Student: The target is the UPF0102 protein J2S35_001809 from Micrococcaceae.

Target sequence: MGRNQELGAAGEARVATWLEDHGVIVVARNWRGSAGEADIIGDDGVRLRVVEVKTRSSGACGHPLEAIGPEKYQRLWRLGQEFRAGFGQSRDLVVDAAAVSVEQGRLAVEYLADVRP

Starting minibinder: SIIKEILNGIAVELIGLLIRLQRNTKEFMRKLKKIYMKYLEEGKSVEGLIKVIKMNIELLKEFIEHVKENQ

Co-folded model of the target and the binder:
């Protein structure tokens, strides 16, 4: 596994912990559906949250938290619908974004709820 | 069946309620995640749904006792 893949995996794990610290149960990670793979799916008791995780390398600067483009949003939304169908109950879906950066040797999370193109 | 559908609804609503009731307590959320995972694994059967509902009821009792102790 390359250095960028290791950092990406660490970032996803950090967001999973962050979500659970904020009252969201992580119910799936790297969930594969027909439209691709969702990084994290969580449940906050009201909504299922499909979370896209973007990890920045150490020393990255000037890179704003990226919005999710329309094509990626549609894929994530479809993945959420597929997960929900197998889940057997209705919760509303939202798509979230999480940015992970290295700050002072730690992984810092910046979270955007309900991002829309 | 109608019974399975009702039991599934109960299980899902109890899980959701418990998530909302104890959002900031790590130990409670860990126990709730275990129940959620059991639901995902076994919630296709009446037996599995009954087990999940029982687990939810026990965790809710723990929450109620916590509230009483902190009044």
């Amino acid at each position: 596994m390359g250095r960028n893949q290791e950092l990406g995996a660490a970032g996803e794990a950090r967001v999973a912990t962050w979500l659970e610290d904020h009252g969201v149960i992580v119910v799936a990670r790297n969930w594969r559906g027909s439209a691709g793979e969702a990084d994290i799916i969580g449940d906050d008791g009201v909504r299922l949250r499909v979370v896209e995780v973007k990890t920045r390398s150490s020393g990255a600067c000037g890179h704003p938290l990226e919005a999710i483009g329309p094509e990626k949003y549609q894929r994530l939304w479809r993945l959420g619908q597929e997960f929900r169908a197998g889940f057997g109950q209705s919760r509303d879906l939202v798509v979230d974004a999480a940015a992970v950066s290295v700050e002072q040797g730690r992984l810092a999370v910046e979270y955007l709820a309900d991002v829309r193109p | 069946s109608i019974i399975k559908e009702i039991l599934n609804g109960i299980a899902v609503e109890l899980i959701g309620l418990l998530i909302r009731l104890q959002r900031n307590t790590k130990e409670f959320m860990r126990k709730l995640k275990k129940i959620y995972m059991k639901y995902l694994e076994e919630g296709k059967s009446v037996e599995g749904l009954i087990k999940v509902i029982k687990m939810n009821i026990e965790l809710l009792k723990e929450f109620i006792e916590h509230v009483k102790e902190n009044q």

Tutor: Every structure and every effect on binding here comes from computation, not experiment.

Student: What does V12I+K33M do to the predicted strength of the complex?

Tutor: It weakens it greatly, leaving no reliable pose. In the starting binder, Val12 in helix 1 hydrogen-bonds through its backbone to the target's Arg91. Lys33 in helix 2 forms a salt bridge with the target's Glu20 and rests against Ile25. Methionine keeps a long chain but lacks the charge, a plausible cost, though the bulkier isoleucine could also contribute.

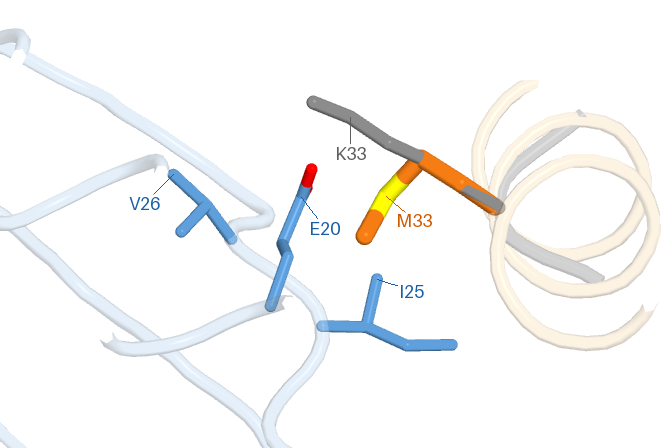
K33M, overlaid on the earlier pose near Glu20, Ile25 and Val26, with the old side chain gray, the new one orange and target residues blue. Dashes in these pictures mark polar contacts in a single prediction; the text follows the consensus of the predictions, so the two can differ.

Student: If we introduce V12L+K44E, should we expect the binder to improve?

Tutor: No, expect a steep decline, with no dependable placement on the target. Leucine still has the backbone that Val12 offers to the target's Arg91, and the binder's loop residue Lys44 only grazes the target's Gly86. Added bulk or reversed charge might matter, but these contacts don't settle it.

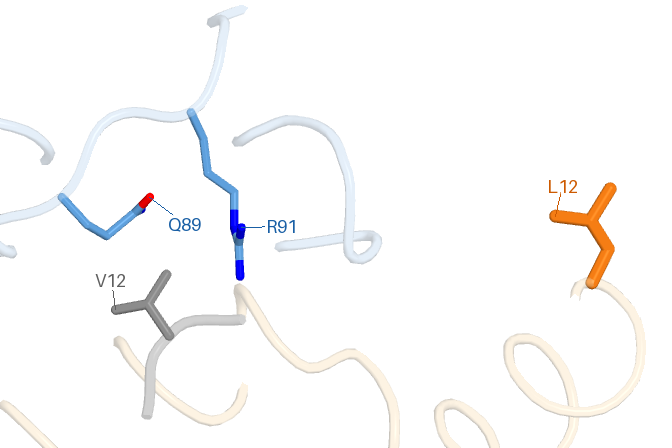
V12L, overlaid on the earlier pose near the target's Gln89 and Arg91.

Student: I'm tempted to drop R20N+K26L. Would that mean missing a better binder?

Tutor: No, predicted binding falls sharply and the pose becomes uncertain. The binder's Arg20, in helix 1, lies against the target's Gly45 and hydrogen-bonds to its backbone, which the shorter asparagine may not reach. Leucine also removes the positive charge of Lys26, in helix 2, close to the target's Asp21. Either loss could matter.

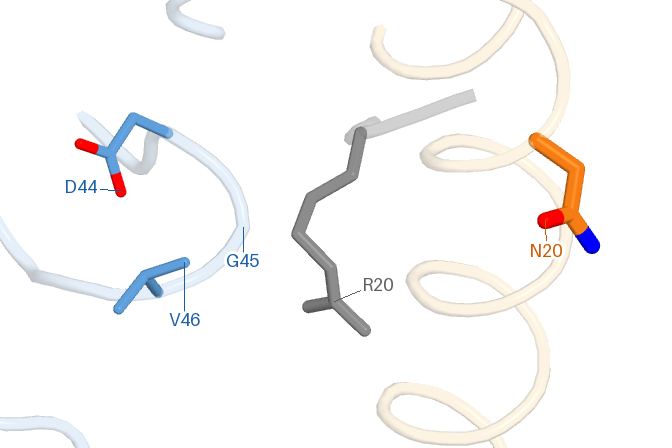
R20N, overlaid on the earlier pose near the target's Asp44, Gly45 and Val46.

Student: Does G16Q+R20N retain less predicted affinity than the best design so far?

Tutor: Yes, far less, and no convincing complex emerges. The binder's Gly16, in helix 1, just brushes the target's Gly45 and Arg91, so glutamine may crowd that spot. R20N recurs, casting suspicion on the loss of arginine's reach, but again it has a partner.

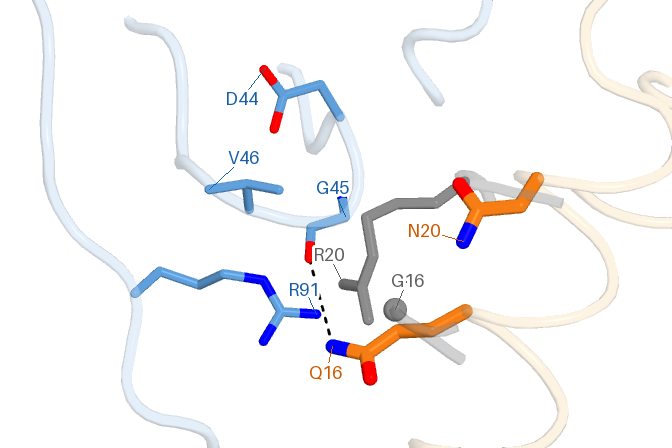
G16Q+R20N near the target's Asp44, Gly45, Val46 and Arg91.

Student: With G16S+M29I, would the modelled binder hold the target more firmly?

Tutor: No, much less firmly, with no trustworthy pose. The binder's Met29, in helix 2, lies against the target's Gly23 and Ile25, and branched isoleucine may fit there less easily than flexible methionine. Even serine adds bulk where Gly16 has no side chain. I can't separate the two effects.

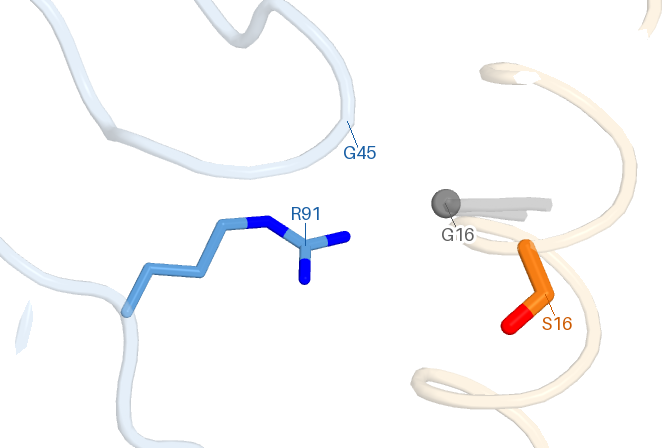
G16S, overlaid on the earlier pose near the target's Gly45 and Arg91.

Student: Does K26E represent an improvement in predicted binding?

Tutor: No, a large regression, and the binder has no assured position. Its Lys26 makes only glancing contact with the target's Asp21, but charges act over a distance. Glutamate probably turns attraction into repulsion, and this time a single change is responsible.

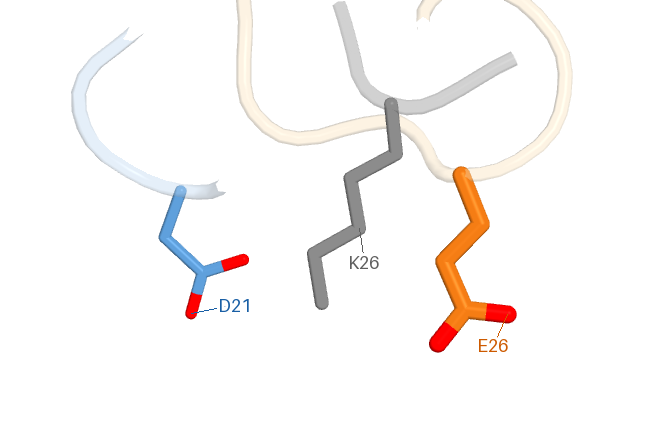
K26E near the target's Asp21.

Student: What does V12T+K33F do to the computed strength of the complex?

Tutor: It weakens it severely, and the pose is unresolved. Threonine resembles the binder's Val12 in shape but adds a hydroxyl near the target's Arg91. Phenylalanine replaces Lys33 with a rigid ring that cannot pair with the target's Glu20. As in the first step, both positions change, so the lost salt bridge is only a suspect.

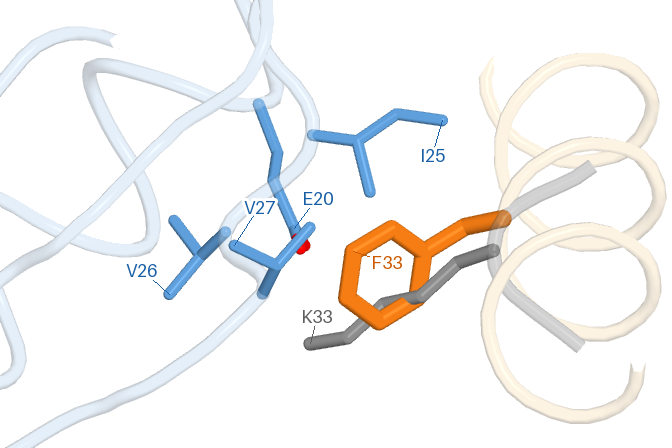
K33F, overlaid on the earlier pose near the target's Glu20, Ile25, Val26 and Val27.

Student: Should we expect I19E+R23Q to improve the binder?

Tutor: No, expect a major decline, without a credible docking position. The binder's Ile19, in helix 1, nestles against the target's Ile25, Asp43, Asp44 and Gly45. Glutamate would bring negative charge beside those aspartates in place of hydrophobic packing, which looks costly. Replacing the binder's loop residue Arg23, which touches the target's Gly23, may add to the damage.

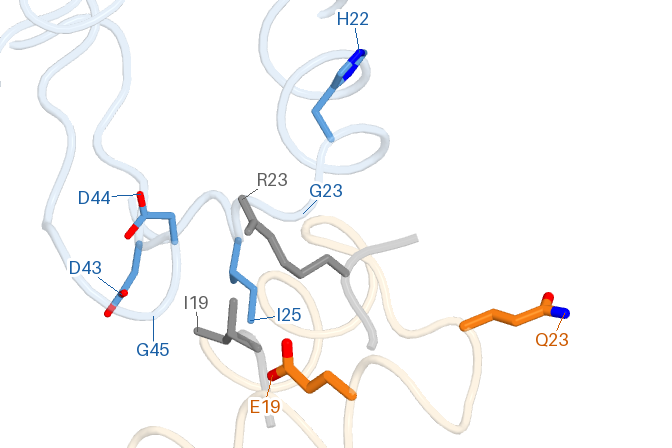
I19E+R23Q, overlaid on the earlier pose near the target's Gly23, Ile25, Asp43, Asp44 and Gly45.

Student: Would skipping R20L+K33M mean missing a better binder?

Tutor: No, it is predicted to bind far worse, with no settled pose. Leucine's side chain cannot make Arg20's hydrogen bond to the target's Gly45, nor can methionine make Lys33's salt bridge to the target's Glu20. Losing positive charge probably suits this acidic surface poorly, though each change's share is unknown.

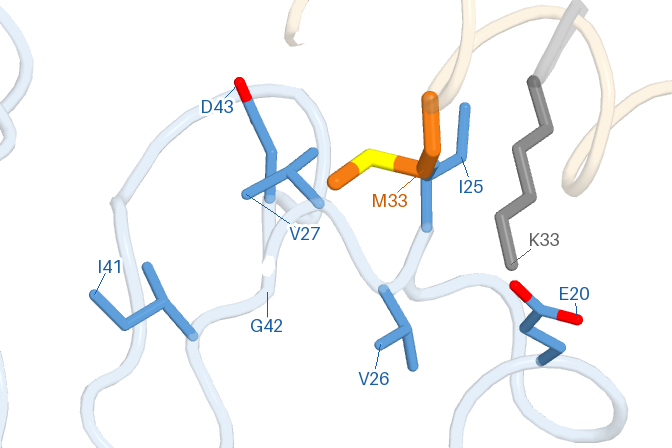
K33M, overlaid on the earlier pose near the target's Glu20, Ile25, Val27 and Asp43.

Student: Does M29Q retain less predicted affinity than the best design so far?

Tutor: No, it holds more, and the change is carried forward. The binder's Gln29 gives up methionine's packing against the target's Gly23 and Ile25 and hydrogen-bonds to the backbone of Glu20. An amide on a chain of similar length seems to suit that available backbone group. Elsewhere in helix 2, the binder's Tyr36 gains a hydrogen bond to the target's Gln89 and loses its packing with Phe87, so the benefit may not be purely local.

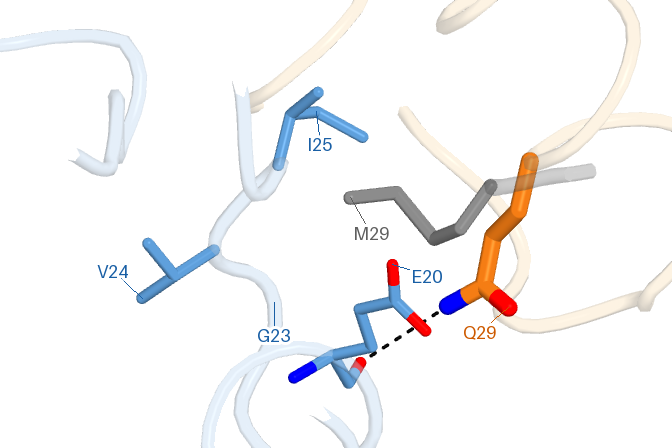
M29Q near the target's Glu20, Gly23, Val24 and Ile25.

Student: Would adding K44R give a firmer predicted hold?

Tutor: No, about as firm as before, so it isn't kept. The binder's Lys44 only skims the target's Gly86, and arginine finds no lasting contact. Keeping the charge at this peripheral position apparently disturbs little and adds little.

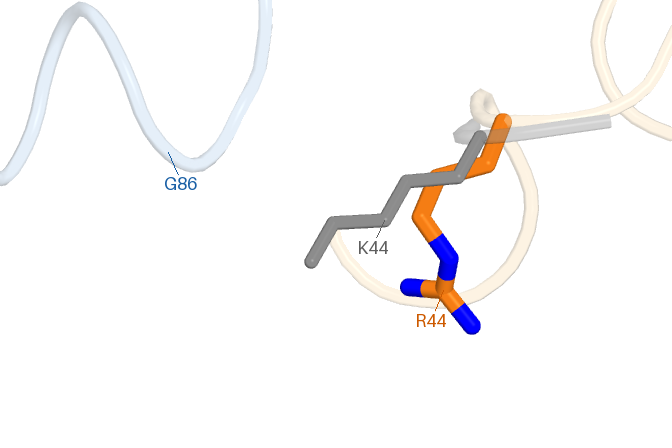
K44R near the target's Gly86.

Student: Is L40F an improvement in modelled binding?

Tutor: No, a regression. The binder's Leu40, in helix 2, sits against the target's Phe83 and Phe87. Phenylalanine touches the same residues, while the binder's Asn8, in helix 1, loses a hydrogen bond to the backbone of the target's Gly88. Perhaps the larger ring nudges the binder out of place without gaining new partners.

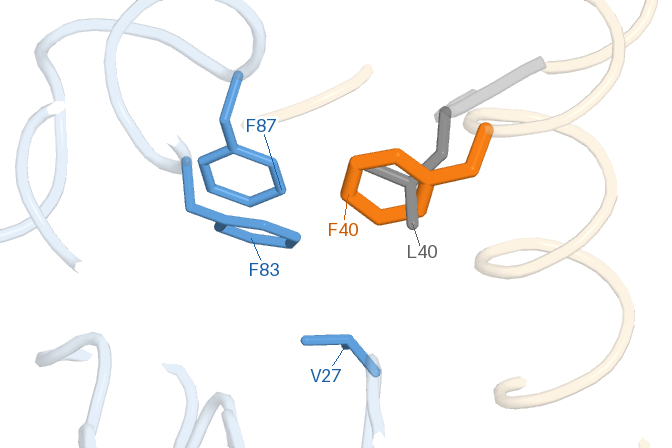
L40F near the target's Val27, Phe83 and Phe87.

Student: What does Y36L+L40A do to the predicted strength of the complex?

Tutor: It weakens it drastically, and no pose can be trusted. The binder's Tyr36 packs against the target's Val27 and Asp43 and hydrogen-bonds to Asp43 and Gln89. Leucine has neither its ring nor its hydroxyl, and alanine at 40 probably falls short of the target's Phe83 and Phe87. Shrinking both may hollow out the interface, but neither is tested alone.

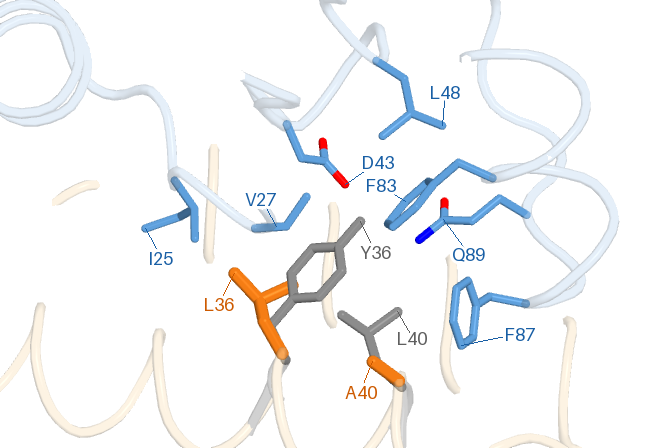
Y36L+L40A, overlaid on the earlier pose near the target's Val27, Asp43, Phe83, Phe87 and Gln89.

Student: If we introduce Y39F+M55K, should we expect the binder to improve?

Tutor: Yes, improvement is expected, and both changes join M29Q in the best design so far. The binder's Tyr39, in helix 2, hydrogen-bonds to the backbone of the target's Phe87, whereas phenylalanine only brushes Phe87, Gly88 and Gln89. Position 55, in helix 3, has no persistent target contact as methionine or lysine. The contacts don't explain the gain, and neither change can take the credit alone.

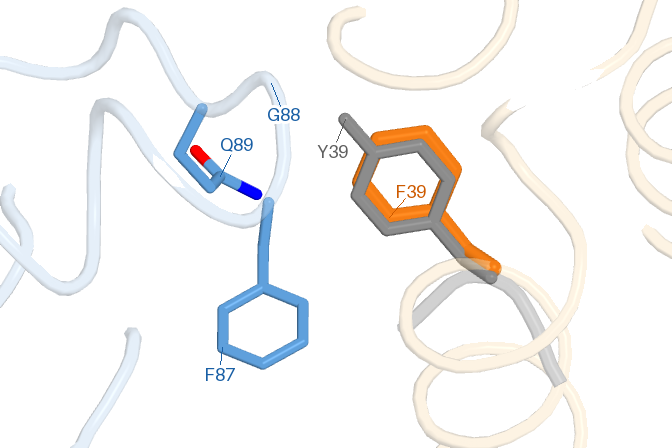
Y39F near the target's Phe87, Gly88 and Gln89.

Student: If I leave out I19V+K33R, am I missing a better binder?

Tutor: No, predicted binding declines. The binder's smaller Val19 keeps the target's Ile25, Asp44 and Gly45 but loses Asp43. Arg33 preserves lysine's packing against the target's Ile25 and its hydrogen bond to the Val26 backbone, yet loses the Glu20 salt bridge despite its positive charge. The binder's Asn8 also loses its bond to Gly88. New packing, of the binder's Val12 against Gln89 and its Phe39 against Phe87, apparently doesn't compensate.

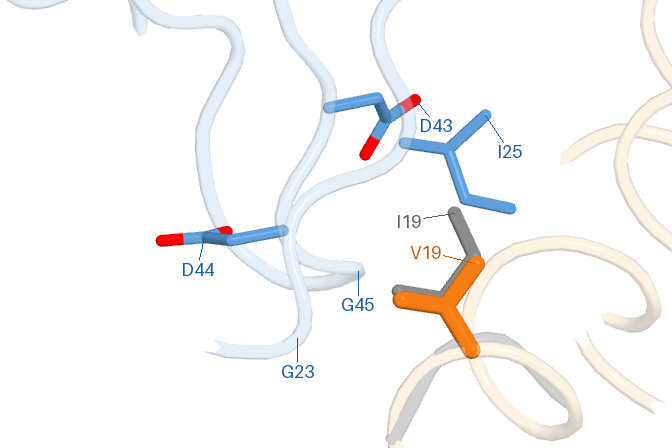
I19V near the target's Gly23, Ile25, Asp43, Asp44 and Gly45.

Student: Does K33M alone retain less predicted affinity than the best design so far?

Tutor: Yes, much less, with no reliable pose left. Methionine might still pack against the target's Ile25, but it lacks the charged tip through which the binder's Lys33 engages Glu20 and the Val26 backbone. This single change is enough to do the damage here, suggesting that it also contributes to the earlier declines involving K33M.

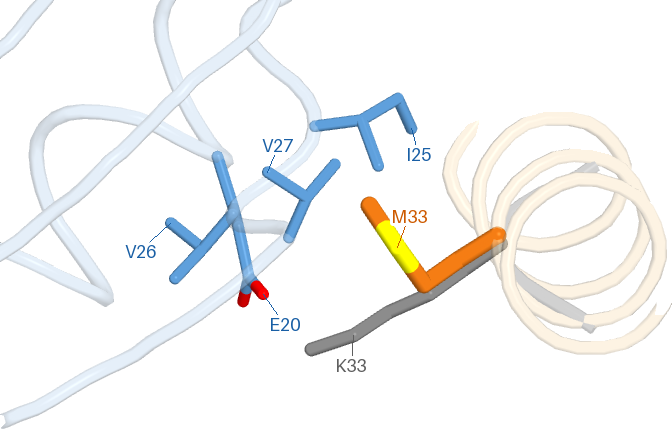
K33M, overlaid on the earlier pose near the target's Glu20, Ile25, Val26 and Val27.

Student: Which design comes out best overall?

Tutor: The one carrying M29Q+Y39F+M55K. It is predicted to bind far better than the starting design, and its interface is modelled with confidence.

Final sequence: SIIKEILNGIAVELIGLLIRLQRNTKEFQRKLKKIYMKFLEEGKSVEGLIKVIKKNIELLKEFIEHVKENQ

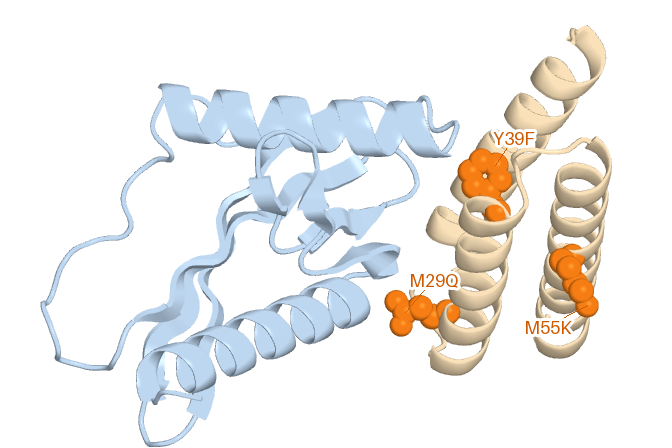
The whole final complex, with the target pale blue, the binder pale orange and side chains that differ from the start as orange spheres.

Student: So what does this target want from a binder?

Tutor: The predictions favor well-placed polar groups along the binder's helix 2: Lys26 pairing with the target's Asp21, Gln29 bonding to the Glu20 backbone, and Lys33 engaging Glu20, Ile25 and Val26. These three have support from single changes. Further along, the modelled interface uses Tyr36's ring and hydroxyl at the target's Val27, Asp43 and Gln89, Met37 against Val27, and a medium-sized hydrophobic Leu40 against Phe83 and Phe87.

In the binder's helix 1, they favor keeping hydrophobic Ile19 against the target's Ile25 and the Asp43 to Gly45 stretch, long Arg20 reaching Gly45, and Val12 and Gly16 near Arg91, though that evidence comes from paired changes. Asn8 adds a hydrogen bond to the target's Gly88 backbone. Phe39 and Lys55 are supported only together, and position 44 accepts lysine or arginine. The predictions argue against negative charge facing the target's aspartates, an uncharged replacement for Lys33, a larger ring at 40, and shrinking 36 and 40 together.